User: The target is a Coat F domain-containing protein from Bacillaceae, possibly just one domain of it, and the binder is a 91-residue minibinder.

Target: MHMDQKMKDLLSEASFYGLMAKRYEYVDPQKHMHFYQKHFQAAMKLEQHYMAMQGSHQSHHMMPREFPMY

Starting binder: SIEEALSKAKRRSREFVKEFIENHPEFKKFFDDEGDFEDIVEKIFDKIWKYIKKSDDEDNWDDQEELFEERFEYVIRLQFYFFERMLKESQ

Modelled complex:
Amino acid sequence: MHMDQKMKDLLSEASFYGLMAKRYEYVDPQKHMHFYQKHFQAAMKLEQHYMAMQGSHQSHHMMPREFPMY
Amino acid sequence: SIEEALSKAKRRSREFVKEFIENHPEFKKFFDDEGDFEDIVEKIFDKIWKYIKKSDDEDNWDDQEELFEERFEYVIRLQFYFFERMLKESQ
């Protein structure tokens, strides 16, 4: 499995938001929480995208029909 | 300078990711092309630089240098964390 452009973008986004959250951790609690939430959102999207790429051939992506492959 | 601090932090991040992949062959399928991990590091530091230029922190050089060293460690830990999760989910 090769990393596509979407995974690169999401990983970069999650890393950036994590850095911004760390930047404000002891400086601005509202910005800290804001960036921390965005970090988790990007991390969740990254994980979801990765899981979809891994399982798309097994689960017939978007067609959870008559046979679950897991 | 902030530009020197960012350039140093970017260089260390590239070295860490390369070393991490070499020590974790199971991740090679994501990073077979050195351009892939270089693209990611470039994107992260481009976002950092744009944000710093936009923010009030641009003229606080001493504070920014220390925070960049801290941010460098955090970026490495964050990338390591996501690589571990991706590995666990792929197995």
């Amino acid at each position: 499995m090769h990393m596509d452009q979407k995974m690169k973008d999401l990983l970069s986004e999650a890393s950036f938001y994590g850095l911004m959250a760390k930047r404000y951790e002891y400086v601005d609690p509202q910005k800290h929480m804001h960036f921390y939430q965005k970090h988790f959102q990007a991390a969740m999207k990254l994980e979801q995208h990765y899981m979809a790429m891994q399982g798309s051939h097994q689960s017939h992506h978007m067609m959870p029909r008559e046979f679950p492959m897991y | 300078s902030i530009e020197e601090a960012l350039s140093k932090a970017k260089r260390r991040s590239r070295e860490f990711v390369k070393e991490f992949i070499e020590n974790h062959p199971e991740f090679k399928k994501f990073f077979d092309d050195e351009g892939d991990f270089e693209d990611i590091v470039e994107k992260i530091f481009d976002k950092i630089w744009k944000y710093i230029k936009k923010s009030d922190d641009e003229d606080n050089w001493d504070d920014q240098e220390e925070l960049f060293e801290e941010r460098f460690e955090y970026v490495i830990r964050l990338q390591f964390y996501f690589f571990e999760r991706m590995l666990k989910e792929s197995q």

Where do they meet?

Advisor: The site is mostly helical. Target L11, F16, L19, L46 and Y50 offer nonpolar surface, bordered by charged K8, D9, R23 and E47. The binder covers it with helices 3 and 5, while helix 2 and the following loop meet the target's N-terminus. All structures and binding changes here are computed predictions, not measurements.

User: The first candidate has I44→A, F82→Y and R85→E. In helix 3, I44 touches target S12 and S15. In helix 5, F82 meets target L11, A14, H39, A43 and L46, and R85 pairs with target E47. What happens?

Advisor: It ranks worse than the start, with no reliable placement. Alanine probably gives up packing, and glutamate would repel target E47, but the effects cannot be separated.

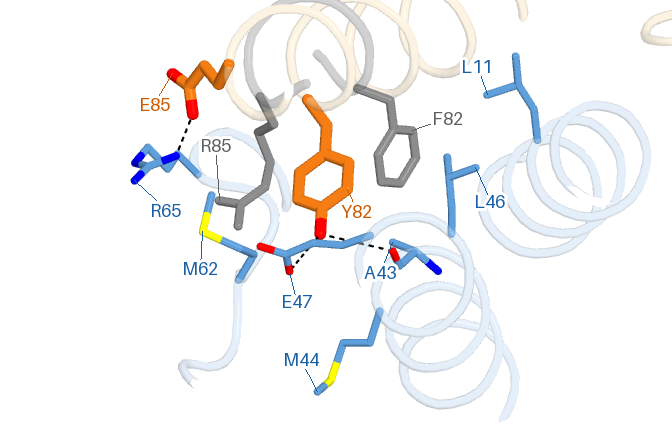
F82→Y and R85→E are shown near target L46 and E47, with old side chains gray, new ones orange and target residues blue. The close-ups each come from a single predicted structure, whose polar contacts are dashed; only those that persist from model to model count as bonds in the text.

User: What about F31→W, K43→E, I44→S and L78→I? F31 touches target M3, K43 pairs with target D9, and I44 and L78 share target S15.

Advisor: They are predicted to weaken binding greatly, and the pose is uncertain. Reversing the charge beside target D9 and shrinking binder position 44 are plausible causes.

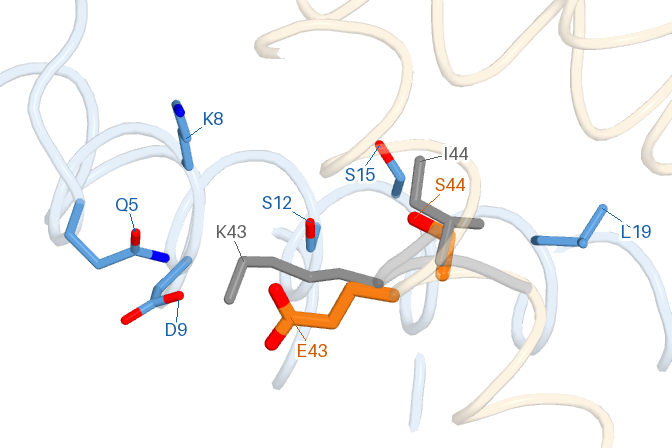
K43→E and I44→S appear with target D9, S12 and S15.

User: And F30→V, F31→Y, I40→N and R71→M? Both phenylalanines touch target M3, I40 lies against target M3, K8 and L11, and R71 is near target R23.

Advisor: This comes out far behind, without a dependable pose. Polar asparagine may suit the greasy surroundings of binder I40 poorly.

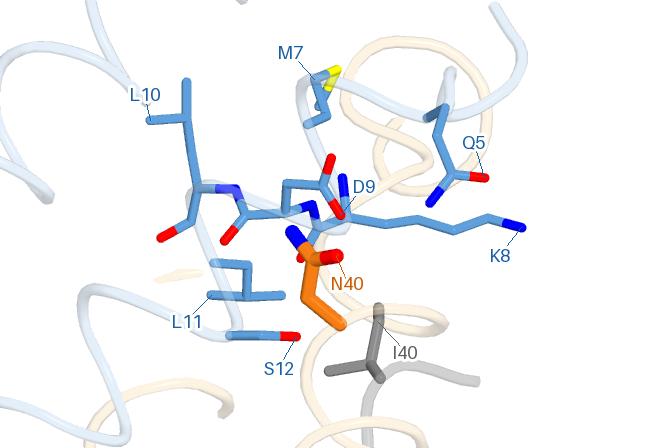
I40→N is overlaid on the earlier pose, near target K8, L11 and S12.

User: Next are F30→Y, K47→T, Y51→N and D57→E. F30 touches target M3 and Y50, K47 meets target E13 and F16, and D57 pairs with target R23. Y51 sits among target F16, M20 and F35 and hydrogen-bonds to target Y24.

Advisor: The set is expected to hurt badly, and no clear pose emerges. Asparagine probably cannot span the patch that the tyrosine ring covers. The start remains the working design.

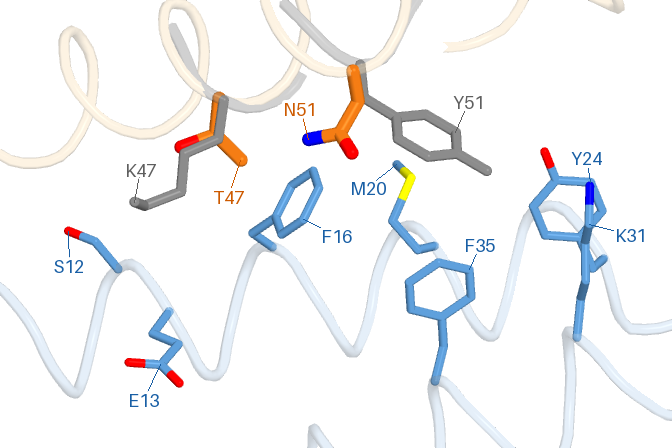
Y51→N and K47→T are drawn with target E13, F16, Y24 and F35.

User: How do I44→L, Y74→Q and E89→L fare? I44 touches target S12 and S15, Y74 covers target G18, L19 and K22, and E89 lies near target E47.

Advisor: They are predicted to strengthen binding, and all enter the working design. L44 reaches target S15, F16 and L19, Q74 only grazes the target, and L89 rests against target E47 and M51. Better nonpolar packing and relief of charge repulsion may both contribute.

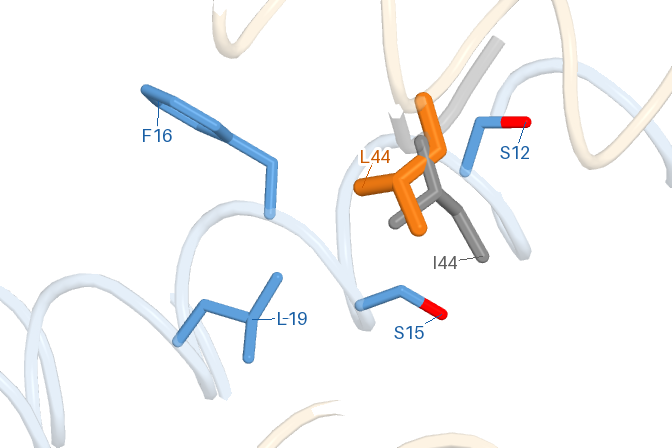
I44→L is shown with target S12, S15, F16 and L19.

User: What of D32→P, D63→L and M86→G? In the loops, D32 hydrogen-bonds to target H2 and D63 has no stable partner. M86, in helix 5, touches target M7, L46 and Y50.

Advisor: This ranks far worse. P32 still touches target H2 and L63 stays unengaged, but G86 hardly reaches the target. Glycine likely removes packing and loosens the helix.

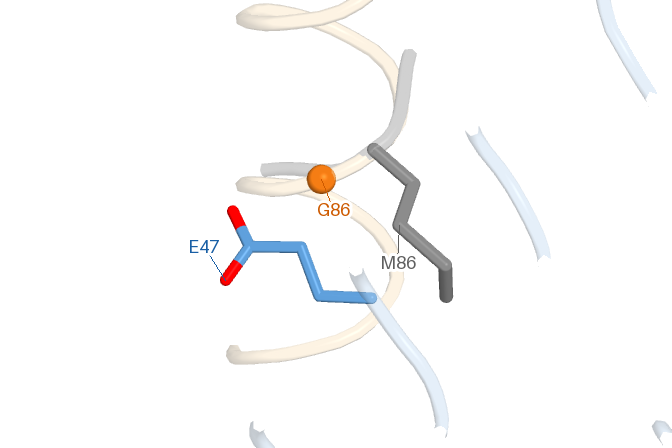
M86→G appears near target E47, with the old binder overlaid on the new pose.

User: Consider K29→Y, K43→L, Y51→R and R85→I. K29 skims the target's N-terminus, K43 and R85 pair with target D9 and E47, and Y51 occupies the patch around target F16.

Advisor: Binding is predicted to be much weaker, with no trustworthy placement. Giving up salt bridges while putting a charge into an aromatic patch could explain it.

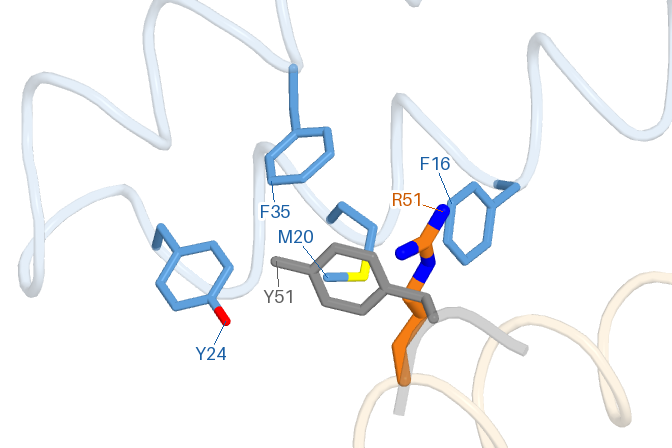
Y51→R is drawn with target F16, M20, Y24 and F35.

User: And D32→P, K47→M, R71→G and F82→L? D32 contacts target H2, K47 lies along target S12, E13 and F16, R71 is beside target K22, and F82 touches target A43 and L46.

Advisor: This comes out ahead in the prediction and becomes the working design. P32 keeps target H2, M47 keeps target E13 and F16, and L82 keeps target L46, while G71 makes little contact. Binder D59 gains a hydrogen bond to target Y24. Removing a positive charge near target K22 may help, though no substitution is isolated.

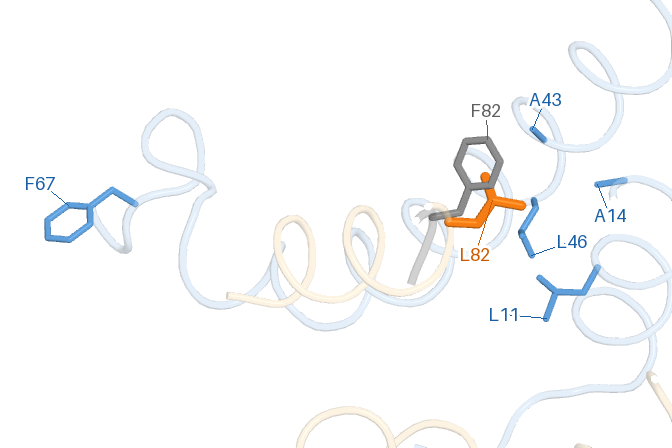
F82→L is shown among target L11, A14, A43 and L46.

User: What about E58→P, L67→I and V75→A? E58, in helix 4, brushes target K31. In helix 5, L67 touches target L19, K22 and R23, and V75 touches target S15.

Advisor: They are expected to hurt greatly. I67 retains only target R23, A75 still meets target S15, and binder Y51 and D59 lose packing against target Y24. Proline may disturb helix 4, and isoleucine may fit less well.

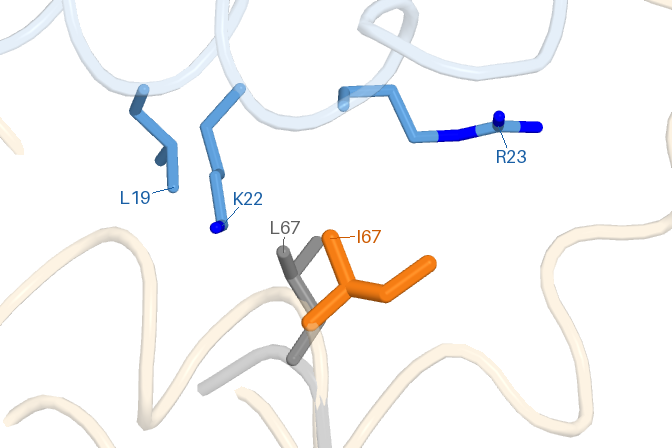
L67→I appears with target L19, K22 and R23.

User: Next are F30→Y, D33→E, E58→K and L82→P. F30 touches target M1, L82 touches target L46, and D33 and E58 have little or no contact.

Advisor: The candidate ranks worse. Y30 and E33 only skim target M1, and P82 meets target Y50 instead of L46. Proline, lacking a backbone hydrogen-bond donor, probably strains helix 5.

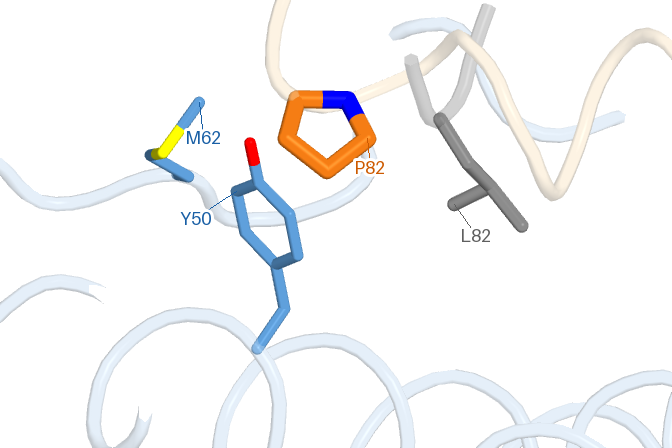
L82→P is shown near target Y50 and M62, with the old binder overlaid on the new pose.

User: How about D36→Q, E58→W, L78→H and Q79→H? D36 pairs with target K8, L78 touches target H39, and E58 and Q79 make glancing contacts.

Advisor: These are predicted to impair binding severely. H78 finds target F67 and H79 finds target L11 and A14, but Q36 loses the salt bridge and binder D59 releases target Y24 and K31. Those polar losses may outweigh the new packing.

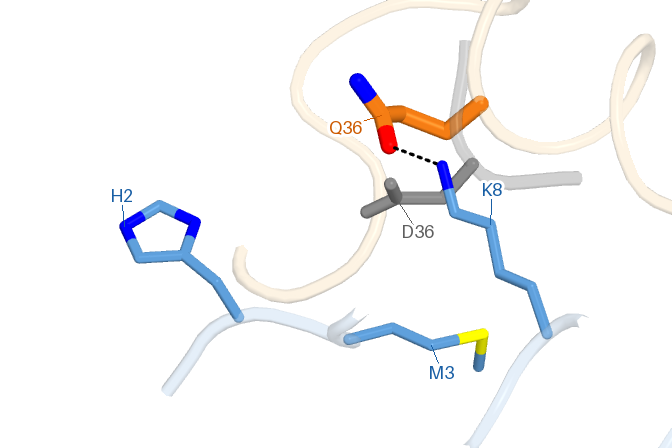
D36→Q is drawn with target H2, M3 and K8.

User: And F30→Y, L44→I, L67→E and R85→K? F30 touches target M1, L44 meets target S15 and F16, L67 covers target L19, K22 and R23, and R85 pairs with target E47.

Advisor: The prediction puts this far behind. I44 trades target F16 for S12, E67 has no lasting contact, and K85 loses the salt bridge despite keeping its charge. Shape and reach seem to matter alongside chemical class.

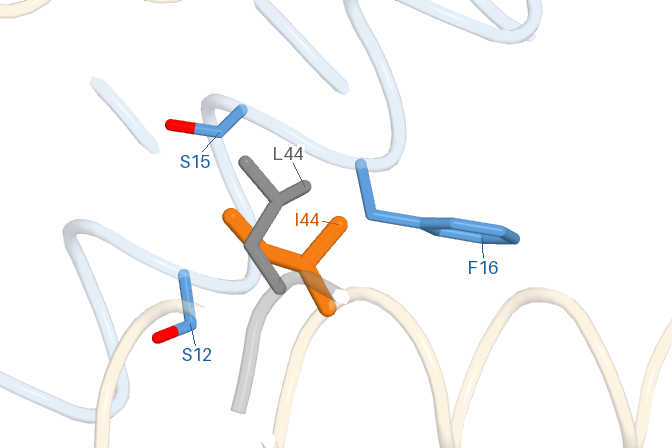
L44→I appears beside target S12, S15 and F16.

User: Consider K43→S, L44→G, D59→W and L89→F. K43 pairs with target D9, L44 touches target S15 and F16, D59 bonds to target Y24 and K31, and L89 touches target M51.

Advisor: It ranks far worse and cannot be placed reliably. Losing salt bridges and putting glycine in helix 3 are likely costs.

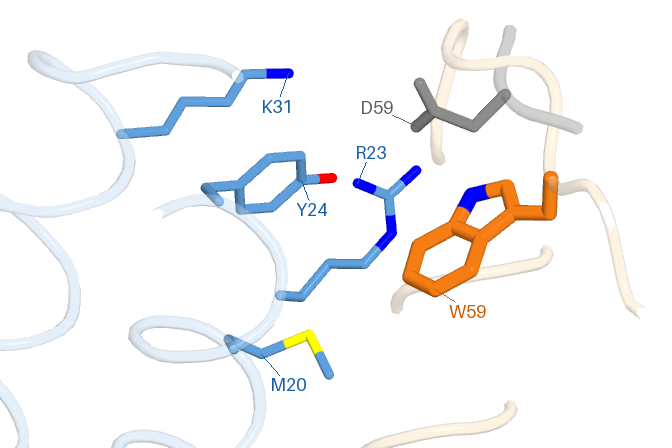
D59→W is shown with target M20, R23, Y24 and K31.

User: What of L44→V, M47→K and D59→F? L44 and M47 share target F16, and D59 holds target Y24 and K31.

Advisor: Together they are predicted to weaken binding. K47 keeps target F16, but V44 touches only target S12 and F59 has no stable partner. Valine may be too short, and phenylalanine cannot replace aspartate's polar bonds.

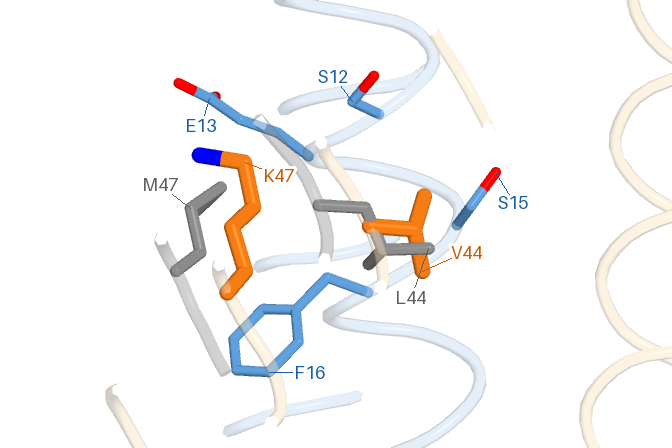
M47→K and L44→V are drawn with target S12, E13, S15 and F16.

User: And N60→S alone? In helix 4, N60 has a backbone hydrogen bond with target R23.

Advisor: It comes out behind. The bond persists, while binder I40 loses contact with target M3. The contacts offer no clear explanation.

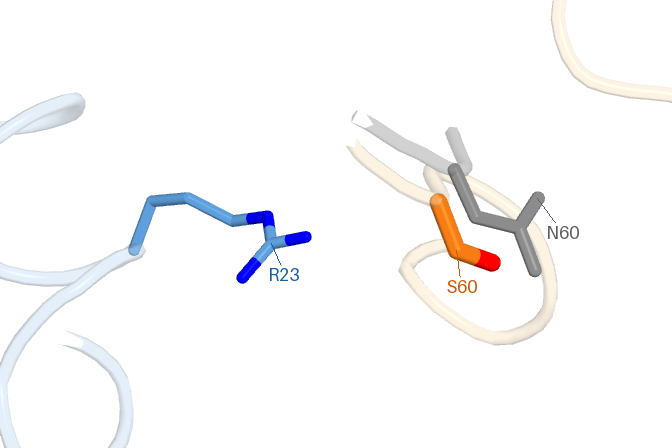
N60→S appears beside target R23.

User: What about F31→V alone? This loop residue rests against target M3.

Advisor: It is predicted to improve binding and joins the working design. Binder V31 and D33 form backbone hydrogen bonds with target M1, and F30 gains target Q54, although some packing against target K22 and R23 goes. The smaller side chain may let the two backbones approach.

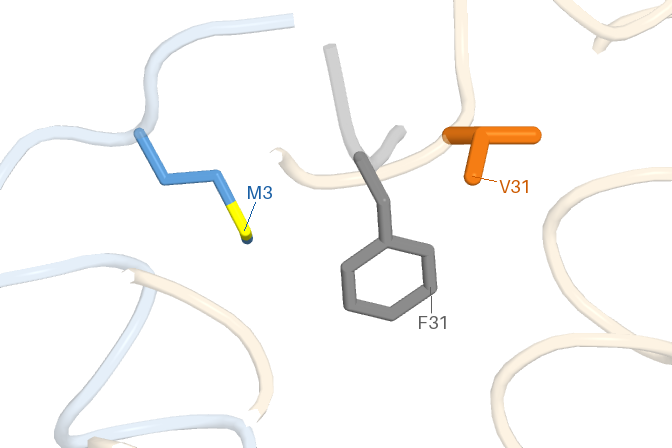
F31→V is shown with target M3.

User: How does G71→L fare? In helix 5, G71 just brushes target L19.

Advisor: It ranks far worse. L71 does pack against target L19, but the pose shifts, and binder F30, W61 and L67 lose target Q54, Y24 and L19, respectively. Bulk here seems to displace other contacts.

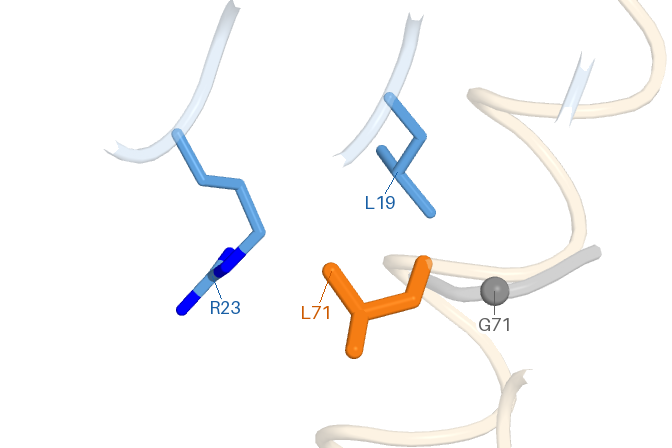
G71→L appears near target L19 and R23, with the old binder overlaid on the new pose.

User: And I48→Q? In helix 3, I48 touches target F16 and L19.

Advisor: This is expected to hurt greatly. Q48 keeps target F16, but both it and binder L67 lose target L19, despite some new packing elsewhere. A polar amide probably suits this hydrophobic patch poorly.

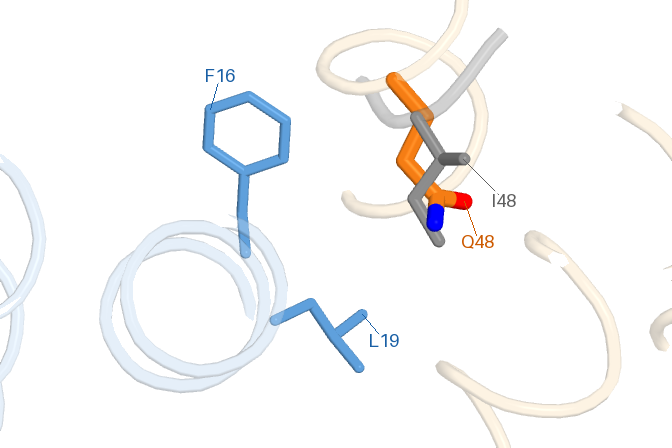
I48→Q is drawn with target F16 and L19.

User: What about K29→R, F30→K, L44→K and L82→P? K29 grazes target M1, F30 touches target Q54, L44 meets target S15 and F16, and L82 meets target L46, E47 and Y50.

Advisor: The candidate falls far behind in the prediction, with no credible pose. Lysine at a packed position and proline within helix 5 are both plausible causes.

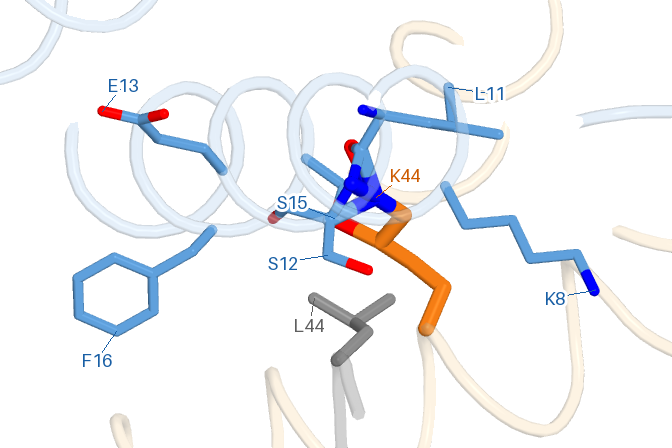
L44→K is shown with target S12, S15 and F16.

User: Which design is best overall, and what does this target want?

Advisor: The best carries F31→V, D32→P, I44→L, K47→M, R71→G, Y74→Q, F82→L and E89→L. It ranks far better than the start, with a confidently predicted interface.

Final binder: SIEEALSKAKRRSREFVKEFIENHPEFKKFVPDEGDFEDIVEKLFDMIWKYIKKSDDEDNWDDQEELFEEGFEQVIRLQFYLFERMLKLSQ

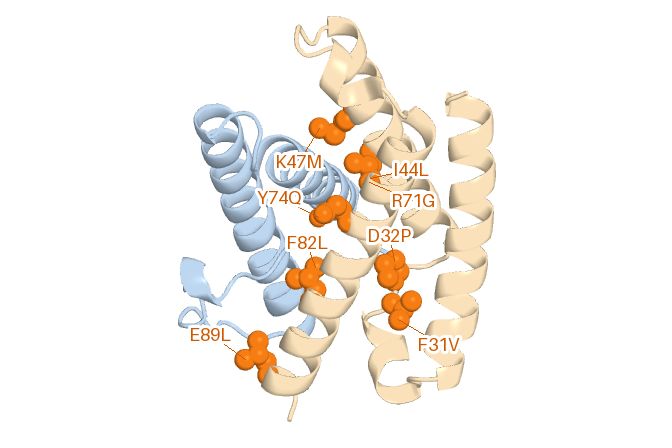
The final complex shows the target in pale blue and the binder in pale orange, with side chains that differ from the start as orange spheres.

The predictions favor a hydrophobic face on binder helix 3, with I40 against target L11, and L44, M47, I48 and aromatic Y51 around target F16. Binder W61 and L67 extend the cover to target L19, M20 and Y24, while L82, M86 and L89 supply nonpolar side chains for target L46, Y50 and M51. At the edges they favor complementary charges: binder D36 and D39 for target K8, K43 for target D9, and R85 for target E47.

Single substitutions give the clearest evidence, favoring valine over phenylalanine at binder position 31, isoleucine over glutamine at 48, asparagine over serine at 60, and glycine over leucine at 71. Grouped substitutions suggest, less firmly, avoiding small or charged residues at 44, loss of the ring at 51, proline at 82, glycine at 86 and broken salt bridges.